The target is a DUF2524 family protein from Bacillales.

Target sequence: MATRQSVDHFLEQCEGALHFAEFEFNEASRQEHYDDEQFQNSQRYIEEALTDMEQLYASSNDQQREMLSRMKQQLNQLKNEMILLQH

Starting nanobody, numbered sequentially along its chain: QLQLVESGGGLVQAGGSLRLSCTASGFTGEMGWFRQGPGKEREFVASISATGGSTYYADSVKGRFTISRDNAKNTLYLQMNSLKSEDTAVYYCATARSLLGDRDDPGYYSYWGKGTRVTVSS

This is the structural model for those sequences.
Amino acid sequence: MATRQSVDHFLEQCEGALHFAEFEFNEASRQEHYDDEQFQNSQRYIEEALTDMEQLYASSNDQQREMLSRMKQQLNQLKNEMILLQH
Amino acid sequence: QLQLVESGGGLVQAGGSLRLSCTASGFTGEMGWFRQGPGKEREFVASISATGGSTYYADSVKGRFTISRDNAKNTLYLQMNSLKSEDTAVYYCATARSLLGDRDDPGYYSYWGKGTRVTVSS
């Protein structure tokens, strides 16, 4: 069951995942060759965040769900941008 | 494969100060310091969020130790002041890539360093 503190903690970690992935995305966009392992690690961290979010969302109240939904949108947007960059 | 390497341990007089470092070879989520004293189980010392915005401390070190991180250098720090003989231990750096769990639980952390020894003498 989600508490306010556990949702706040999770969202803070999601911000970390976003910042990591944004950095790796920007590096890849500017370089012909980038650190493929770090790029893949950032993708894995985003996927972990999205997976964990589904578990937390189910046990969250309306206010918490709104916060999680906004974060989910940001994570999905970056996830999709990273996929498109690889193509 | 993520590697964590601690440094900065050594012999120090009681009341003195020491700064530990932990360098990571890649991305780290929430990071923490744990310690294991002679004949004791590994215990939580401090943790810091992935962004560095939140810090947490065991009661035994609060006010004396400061955790920080420099994400540009993939480095975690522990500034230890007012050291006491009971602070003698091997100090371990750890990180979690999972986003669910309790920060003072060793099981929350997936990656660990090999430790750096701190000895506080009288």
């Amino acid at each position: 069951m989600a508490t306010r503190q556990s949702v706040d903690h999770f969202l803070e970690q999601c911000e970390g995942a976003l910042h990591f992935a944004e950095f790796e995305f920007n590096e890849a966009s500017r370089q012909e060759h980038y650190d493929d392992e770090q790029f893949q690690n950032s993708q894995r961290y985003i996927e972990e965040a999205l997976t964990d979010m589904e578990q937390l969302y189910a046990s969250s109240n309306d206010q918490q769900r709104e916060m999680l939904s906004r974060m989910k949108q940001q994570l999905n947007q970056l996830k999709n941008e990273m996929i498109l960059l690889q193509h | 494969q993520l590697q964590l390497v601690e440094s900065g341990g050594g012999l120090v007089q009681a009341g003195g100060s020491l700064r530990l470092s932990c360098t990571a070879s890649g991305f780290t989520g929430e990071m923490g310091w744990f310690r294991q004293g002679p004949g004791k189980e590994r215990e939580f010392v401090a943790s810091i969020s992935a962004t560095g915005g939140s810090t947490y401390y065991a009661d035994s070190v609060k006010g004396r130790f400061t955790i920080s991180r420099d994400n540009a250098k993939n480095t975690l720090y522990l500034q230890m002041n007012s050291l006491k003989s009971e602070d003698t231990a091997v100090y371990y750096c750890a990180t979690a890539r999972s986003l669910l769990g309790d920060r003072d639980d060793p099981g929350y952390y997936s990656y660990w360093g090999k430790g750096t020894r701190v000895t506080v003498s009288s």

However plausible they seem, the structures and binding effects described here are all computed rather than measured.

## A96L

What does a larger aliphatic side chain do at binder position 96? A96L gives a poorer predicted binder, so the starting sequence remains the working design. Neither version can be placed reliably on the target, leaving no contacts to explain the difference.

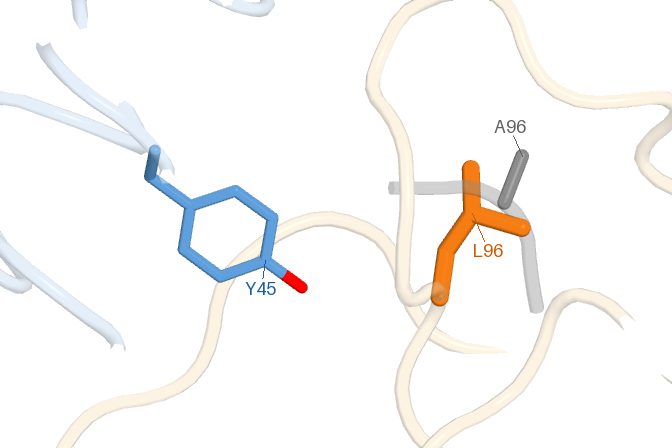
A96L is shown with target Y45, with the old side chain in gray, the new one in orange and the target in blue. These views use one predicted model apiece and draw its polar contacts as dashes; the text follows the consensus of the predictions, so the two can differ.

## G29L

What if binder G29 gains a leucine side chain? With G29L, predicted affinity rises sharply, and this mutant becomes the working design. The nanobody now adopts a well-defined pose, with L29 against target Y45. Leucine probably supplies a hydrophobic anchor on that ring, and may also restrain a loop that glycine leaves flexible.

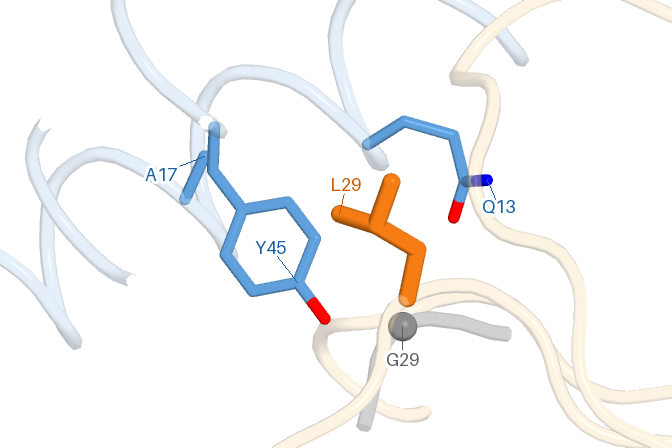
G29L is shown with target Q13, A17 and Y45.

## L100F

How does an aromatic ring compare with leucine at binder position 100? L100F is predicted to be tolerated, with no clear gain, and is not kept. Leucine lies against target F10, D52, Q55 and L56, whereas phenylalanine meets S6 and F10. The hydrophobic contact with F10, common to both, may be what matters most.

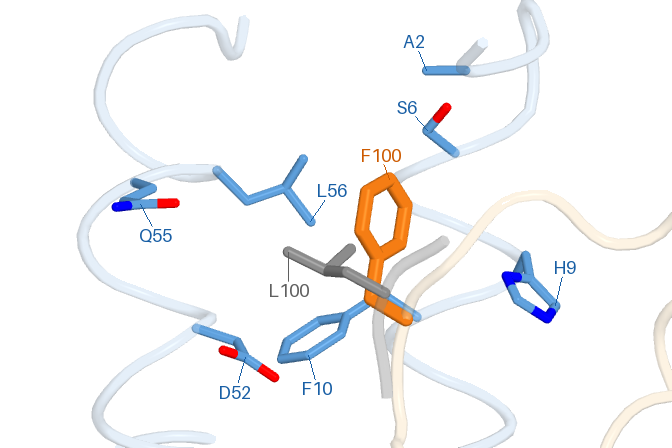
L100F appears with target residues including S6, F10, D52, Q55 and L56.

## E30S

Does shortening binder E30 to serine make a difference? E30S leaves predicted affinity about level, so glutamate stays. Serine retains the hydrogen bond to target H9 and adds side-chain and backbone bonds to target Q13, while binder R103 loses its bond to H9. These changes may offset one another, and the negative charge seems dispensable.

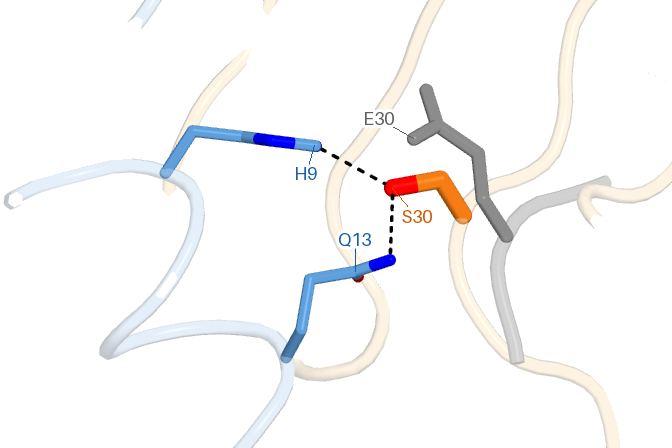
E30S is drawn with target H9 and Q13.

## L29W

What happens when binder L29 grows to tryptophan? The L29W mutant is expected to be a much weaker binder and is set aside. Both side chains touch target Y45, but binder F27, A50 and T51 lose their packing against target G16, Q13 and E15, respectively. The bulky indole may keep the surrounding surface from settling.

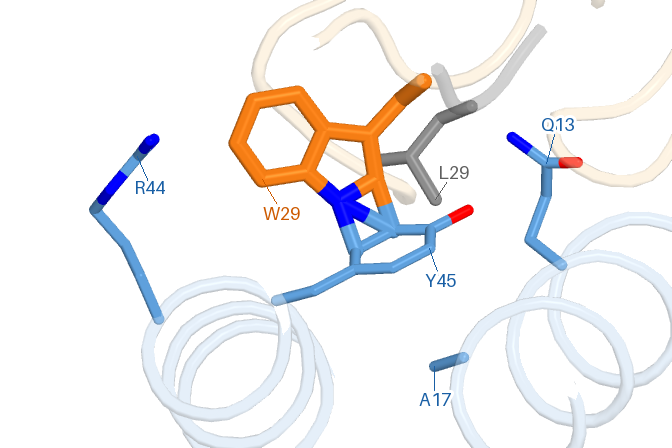
L29W is shown with target Q13, A17, R44 and Y45.

## S49T

How does an extra methyl group sit at binder position 49? S49T is computed to be roughly neutral and is not carried forward. Serine only grazes target H9, E12 and Q13, while threonine rests against E12. In a possible trade-off, binder A50 stops packing on Q13, and binder T51 and R103 lose their hydrogen bonds to E12 and H9.

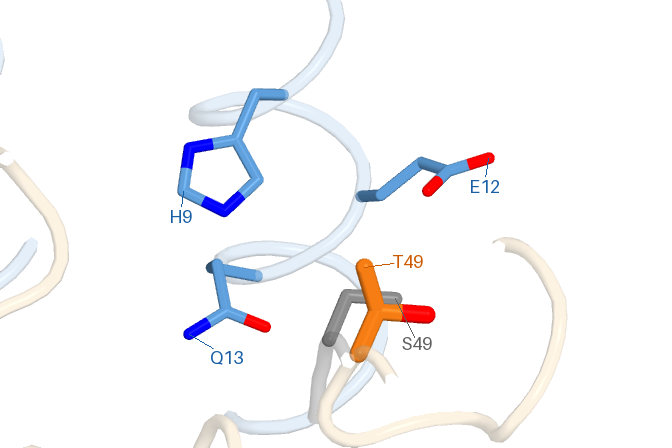
S49T appears with target H9, E12 and Q13.

## L99D

What does a negative charge do at binder position 99? L99D is predicted to be severely damaging, so leucine stays. L99 nestles among target F10, Q13, C14, E48 and A49, with a backbone hydrogen bond to target D52, whereas the mutant has no reliable pose. Burying a carboxylate near the acidic E48 and D52 is probably costly, as is giving up hydrophobic packing.

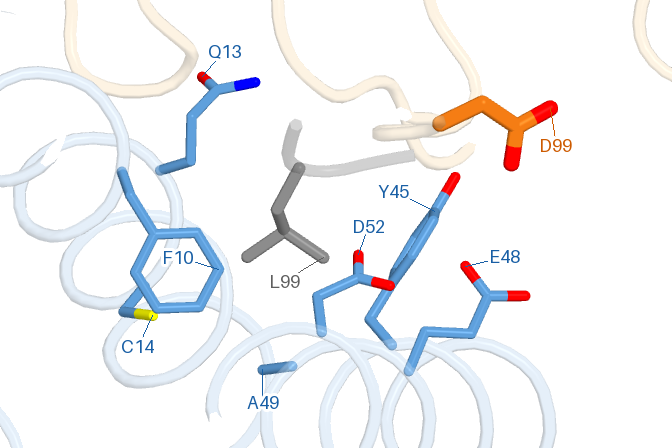
L99D is overlaid on the earlier design's pose, with target residues including F10, C14, E48 and D52.

## R103Y

What follows from exchanging binder R103 for tyrosine? R103Y gives a far better predicted binder and joins G29L in the working design. Arginine touches and hydrogen-bonds to target H9, yet tyrosine makes no consistent target contact.

Elsewhere, target E12 gains hydrogen bonds from binder S49 and from the backbone and side chain of binder S54, while losing one from binder T51. The benefit may therefore be indirect, with the removal of arginine letting the nanobody seat better around E12.

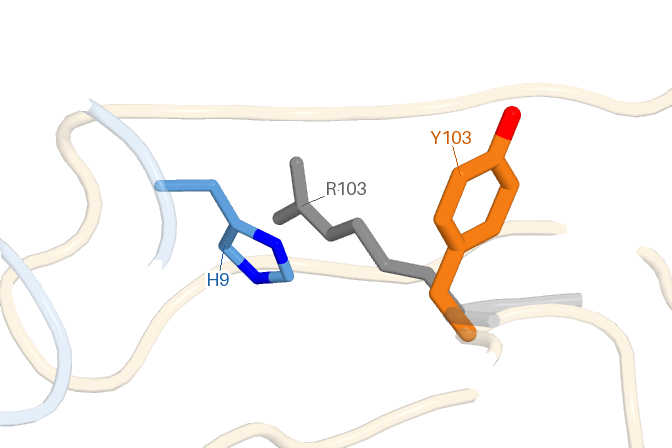
R103Y is drawn with target H9.

## L99Y

How does tyrosine fare in place of binder L99? Predicted affinity hardly moves with L99Y, and the working design is unchanged. Tyrosine keeps leucine's packing partners, adds target A17, Y45 and D52, and hydrogen-bonds to the Y45 backbone. Its own backbone bond switches from target Q13 to D52. Binder F27, L29 and R97 also gain contacts, though binder E30 loses its backbone bond to Q13. A broader footprint need not improve the prediction.

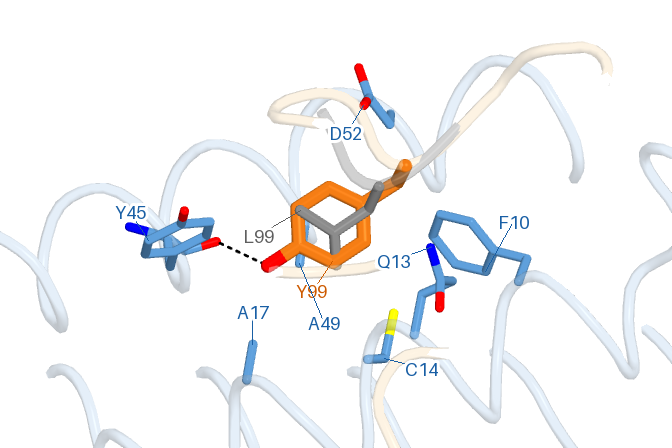
L99Y appears with target residues including F10, Q13, A17, Y45 and D52.

## L29W with Y103

With Y103 now in the binder, how does tryptophan behave at position 29? L29W is computed to be strongly unfavorable here too, and leucine is retained. Tryptophan reaches target Q13 and A17 as well as Y45, and binder F27 picks up A17, but binder L99 loses touch with target E48. In both backgrounds, the larger ring seems to disturb its neighbours.

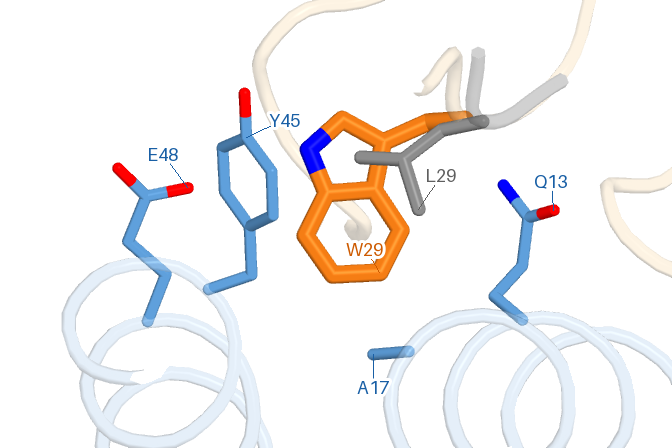
L29W is shown with target Q13, A17, Y45 and E48.

## Y56S

What if binder Y56 is trimmed to serine? Y56S is predicted to be tolerated, though without a gain that would carry it forward. The ring's packing against target H9 disappears, and serine finds no lasting partner, while binder Y108 gains a hydrogen bond to target Q5. Either the ring contributes little or the new bond compensates.

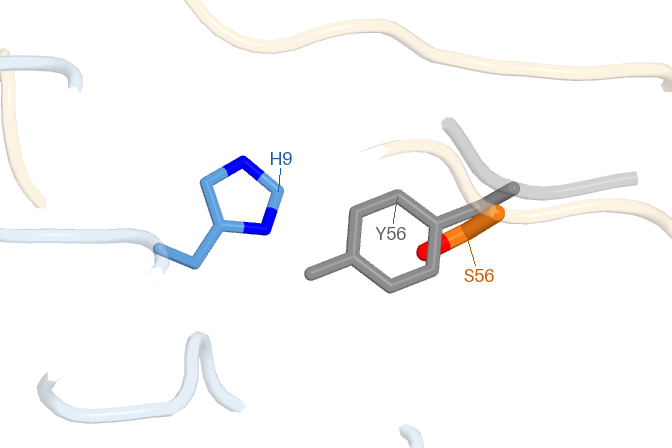
Y56S is drawn with target H9.

## L100P

How does the loop respond to proline at binder position 100? Predicted affinity falls steeply with L100P, and the edit is dropped. Leucine covers target F10, D52, Q55 and L56, but the mutant cannot be positioned with confidence. Since phenylalanine is accepted here, proline may lack the reach to cover F10, or its ring may distort the backbone.

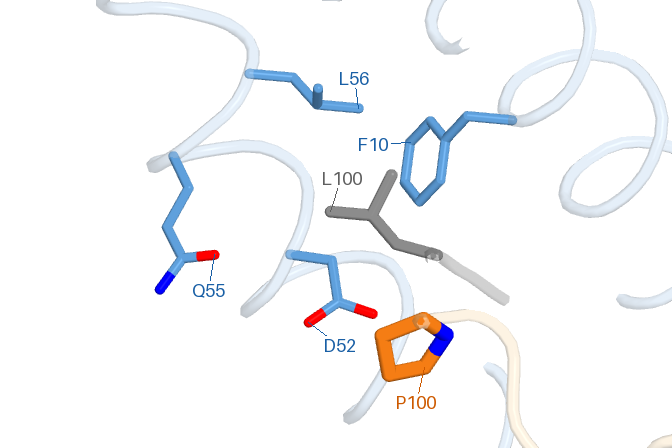
L100P appears with target F10, D52, Q55 and L56.

## S54D

What does aspartate do in place of binder S54? The S54D mutant is expected to be a weaker binder, so serine remains. Aspartate still touches target H9 and adds a hydrogen bond to it, but serine's side-chain and backbone bonds to target E12 are gone. Binder S49 also releases E12, while binder T51 bonds to it instead. Repulsion between the carboxylates is a likely cause.

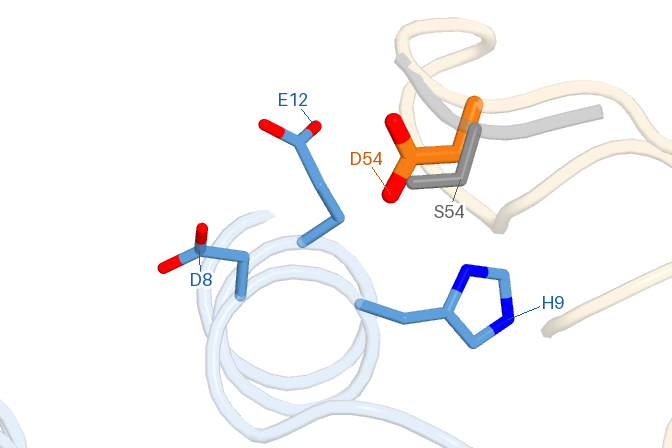
S54D is shown with target D8, H9 and E12.

## L99R

With target E48 and D52 nearby, what does a positive charge do at binder position 99? L99R makes a much poorer predicted binder and is not kept. Arginine forms a salt bridge with D52 and still touches E48, but abandons target F10, Q13, C14 and A49. Binder T51, S54 and Y56 also lose contacts, although binder E30 and R97 gain some. The charge pair apparently cannot replace leucine's snug packing.

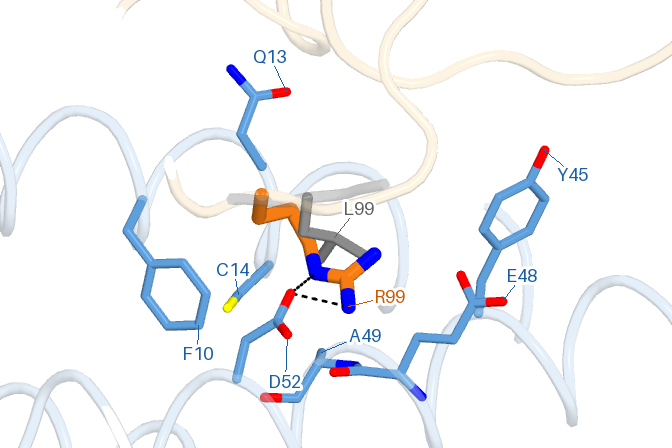
L99R is drawn with target residues including F10, Q13, C14, E48 and D52.

## S49N

What happens if an amide replaces the hydroxyl of binder S49? S49N is predicted to be highly damaging, and serine stays. Serine hydrogen-bonds to target E12, whereas asparagine merely brushes E12 and Q13. Despite some new packing elsewhere, binder E30 and A50 lose their backbone bonds to target Q13, and binder F27 leaves target G16. Given the earlier tolerance of threonine, this spot may prefer a compact hydroxyl side chain.

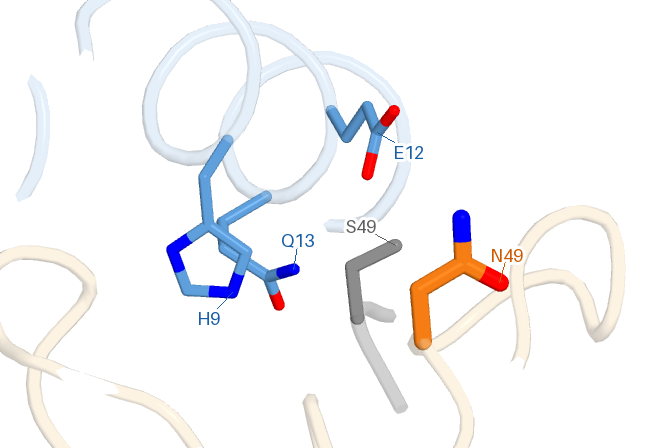
S49N appears with target H9, E12 and Q13.

## E30N

How does asparagine compare with glutamate at binder position 30? With E30N, predicted affinity falls a long way, so the working design keeps E30. Glutamate bonds to target H9 and, through its backbone, to target Q13, while asparagine bonds only to Q13.

The pose also shifts: binder F27 moves from target G16 and F20 to N41 and R44, and binder S49 loses its bond to target E12. Because the tolerated serine preserves the H9 bond, that link may help hold the nanobody in register.

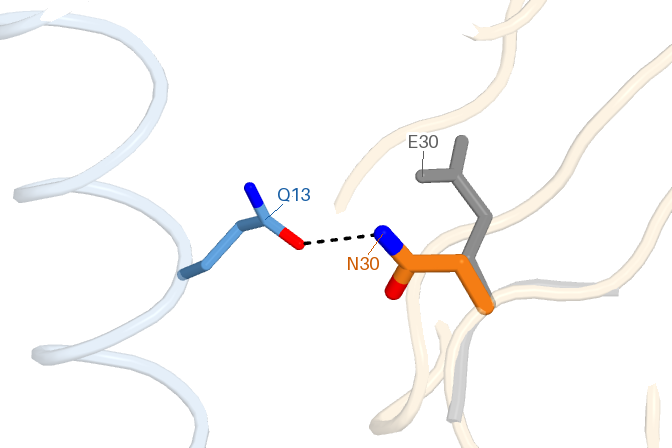
E30N is shown with target Q13, with the old binder superimposed on the new pose.

## F27Y

What does adding a hydroxyl to binder F27 do? F27Y is computed to be unfavorable and is left out. Phenylalanine lies against target G16, F20 and Y45, but tyrosine keeps only F20. The hydroxyl's need for room or for water may pull the ring out of place.

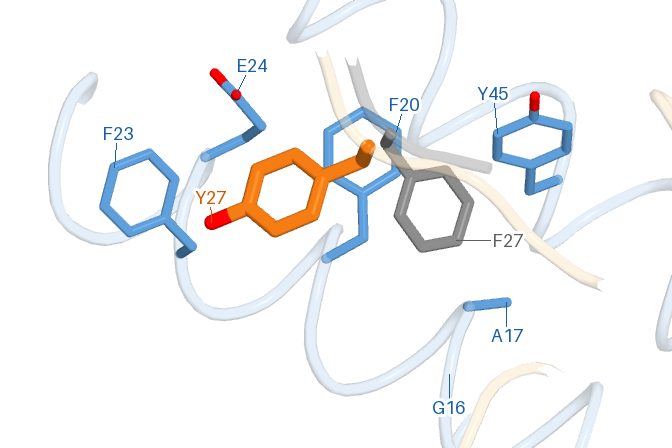
F27Y is drawn with target residues including G16, F20 and Y45.

## What the predictions favor

The best design overall carries G29L and R103Y and is expected to be a far stronger binder than the start, with a confidently modelled interface.

Final sequence: QLQLVESGGGLVQAGGSLRLSCTASGFTLEMGWFRQGPGKEREFVASISATGGSTYYADSVKGRFTISRDNAKNTLYLQMNSLKSEDTAVYYCATARSLLGDYDDPGYYSYWGKGTRVTVSS

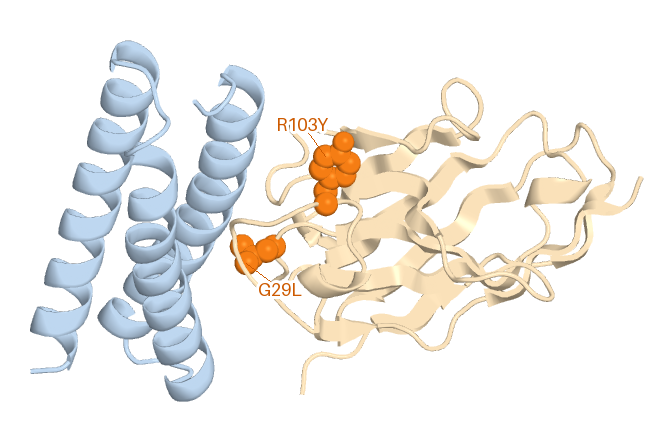
The whole final complex is shown with the target in pale blue, the binder in pale orange and the side chains that differ from the start as orange spheres.

Against this helical site, the predictions favor hydrophobic side chains of well-matched size. Binder F27 covers target G16, F20 and Y45, and binder position 29 does better on Y45 with leucine than with glycine or tryptophan. Binder position 99 suits an uncharged, substantial residue, leucine or tyrosine, among target F10, Q13, C14, E48 and A49. Beside it, position 100 accepts leucine or phenylalanine against F10.

Among polar contacts, they favor small hydroxyl side chains at binder positions 49 and 54, facing target E12, and glutamate or serine at binder position 30, bonding to target H9 and Q13. Binder A50 and Y108 also bond to Q13, and binder T51 rests on target E12 and E15, though these positions are untested. Tyrosine is preferred to arginine at binder position 103, apparently indirectly, while the ring of binder Y56 is optional.

In the binder, the predictions argue against either charge at 99, proline at 100, tryptophan at 29 and asparagine at 30 or 49, and less strongly against aspartate at 54, tyrosine at 27 and, in the starting sequence, leucine at 96.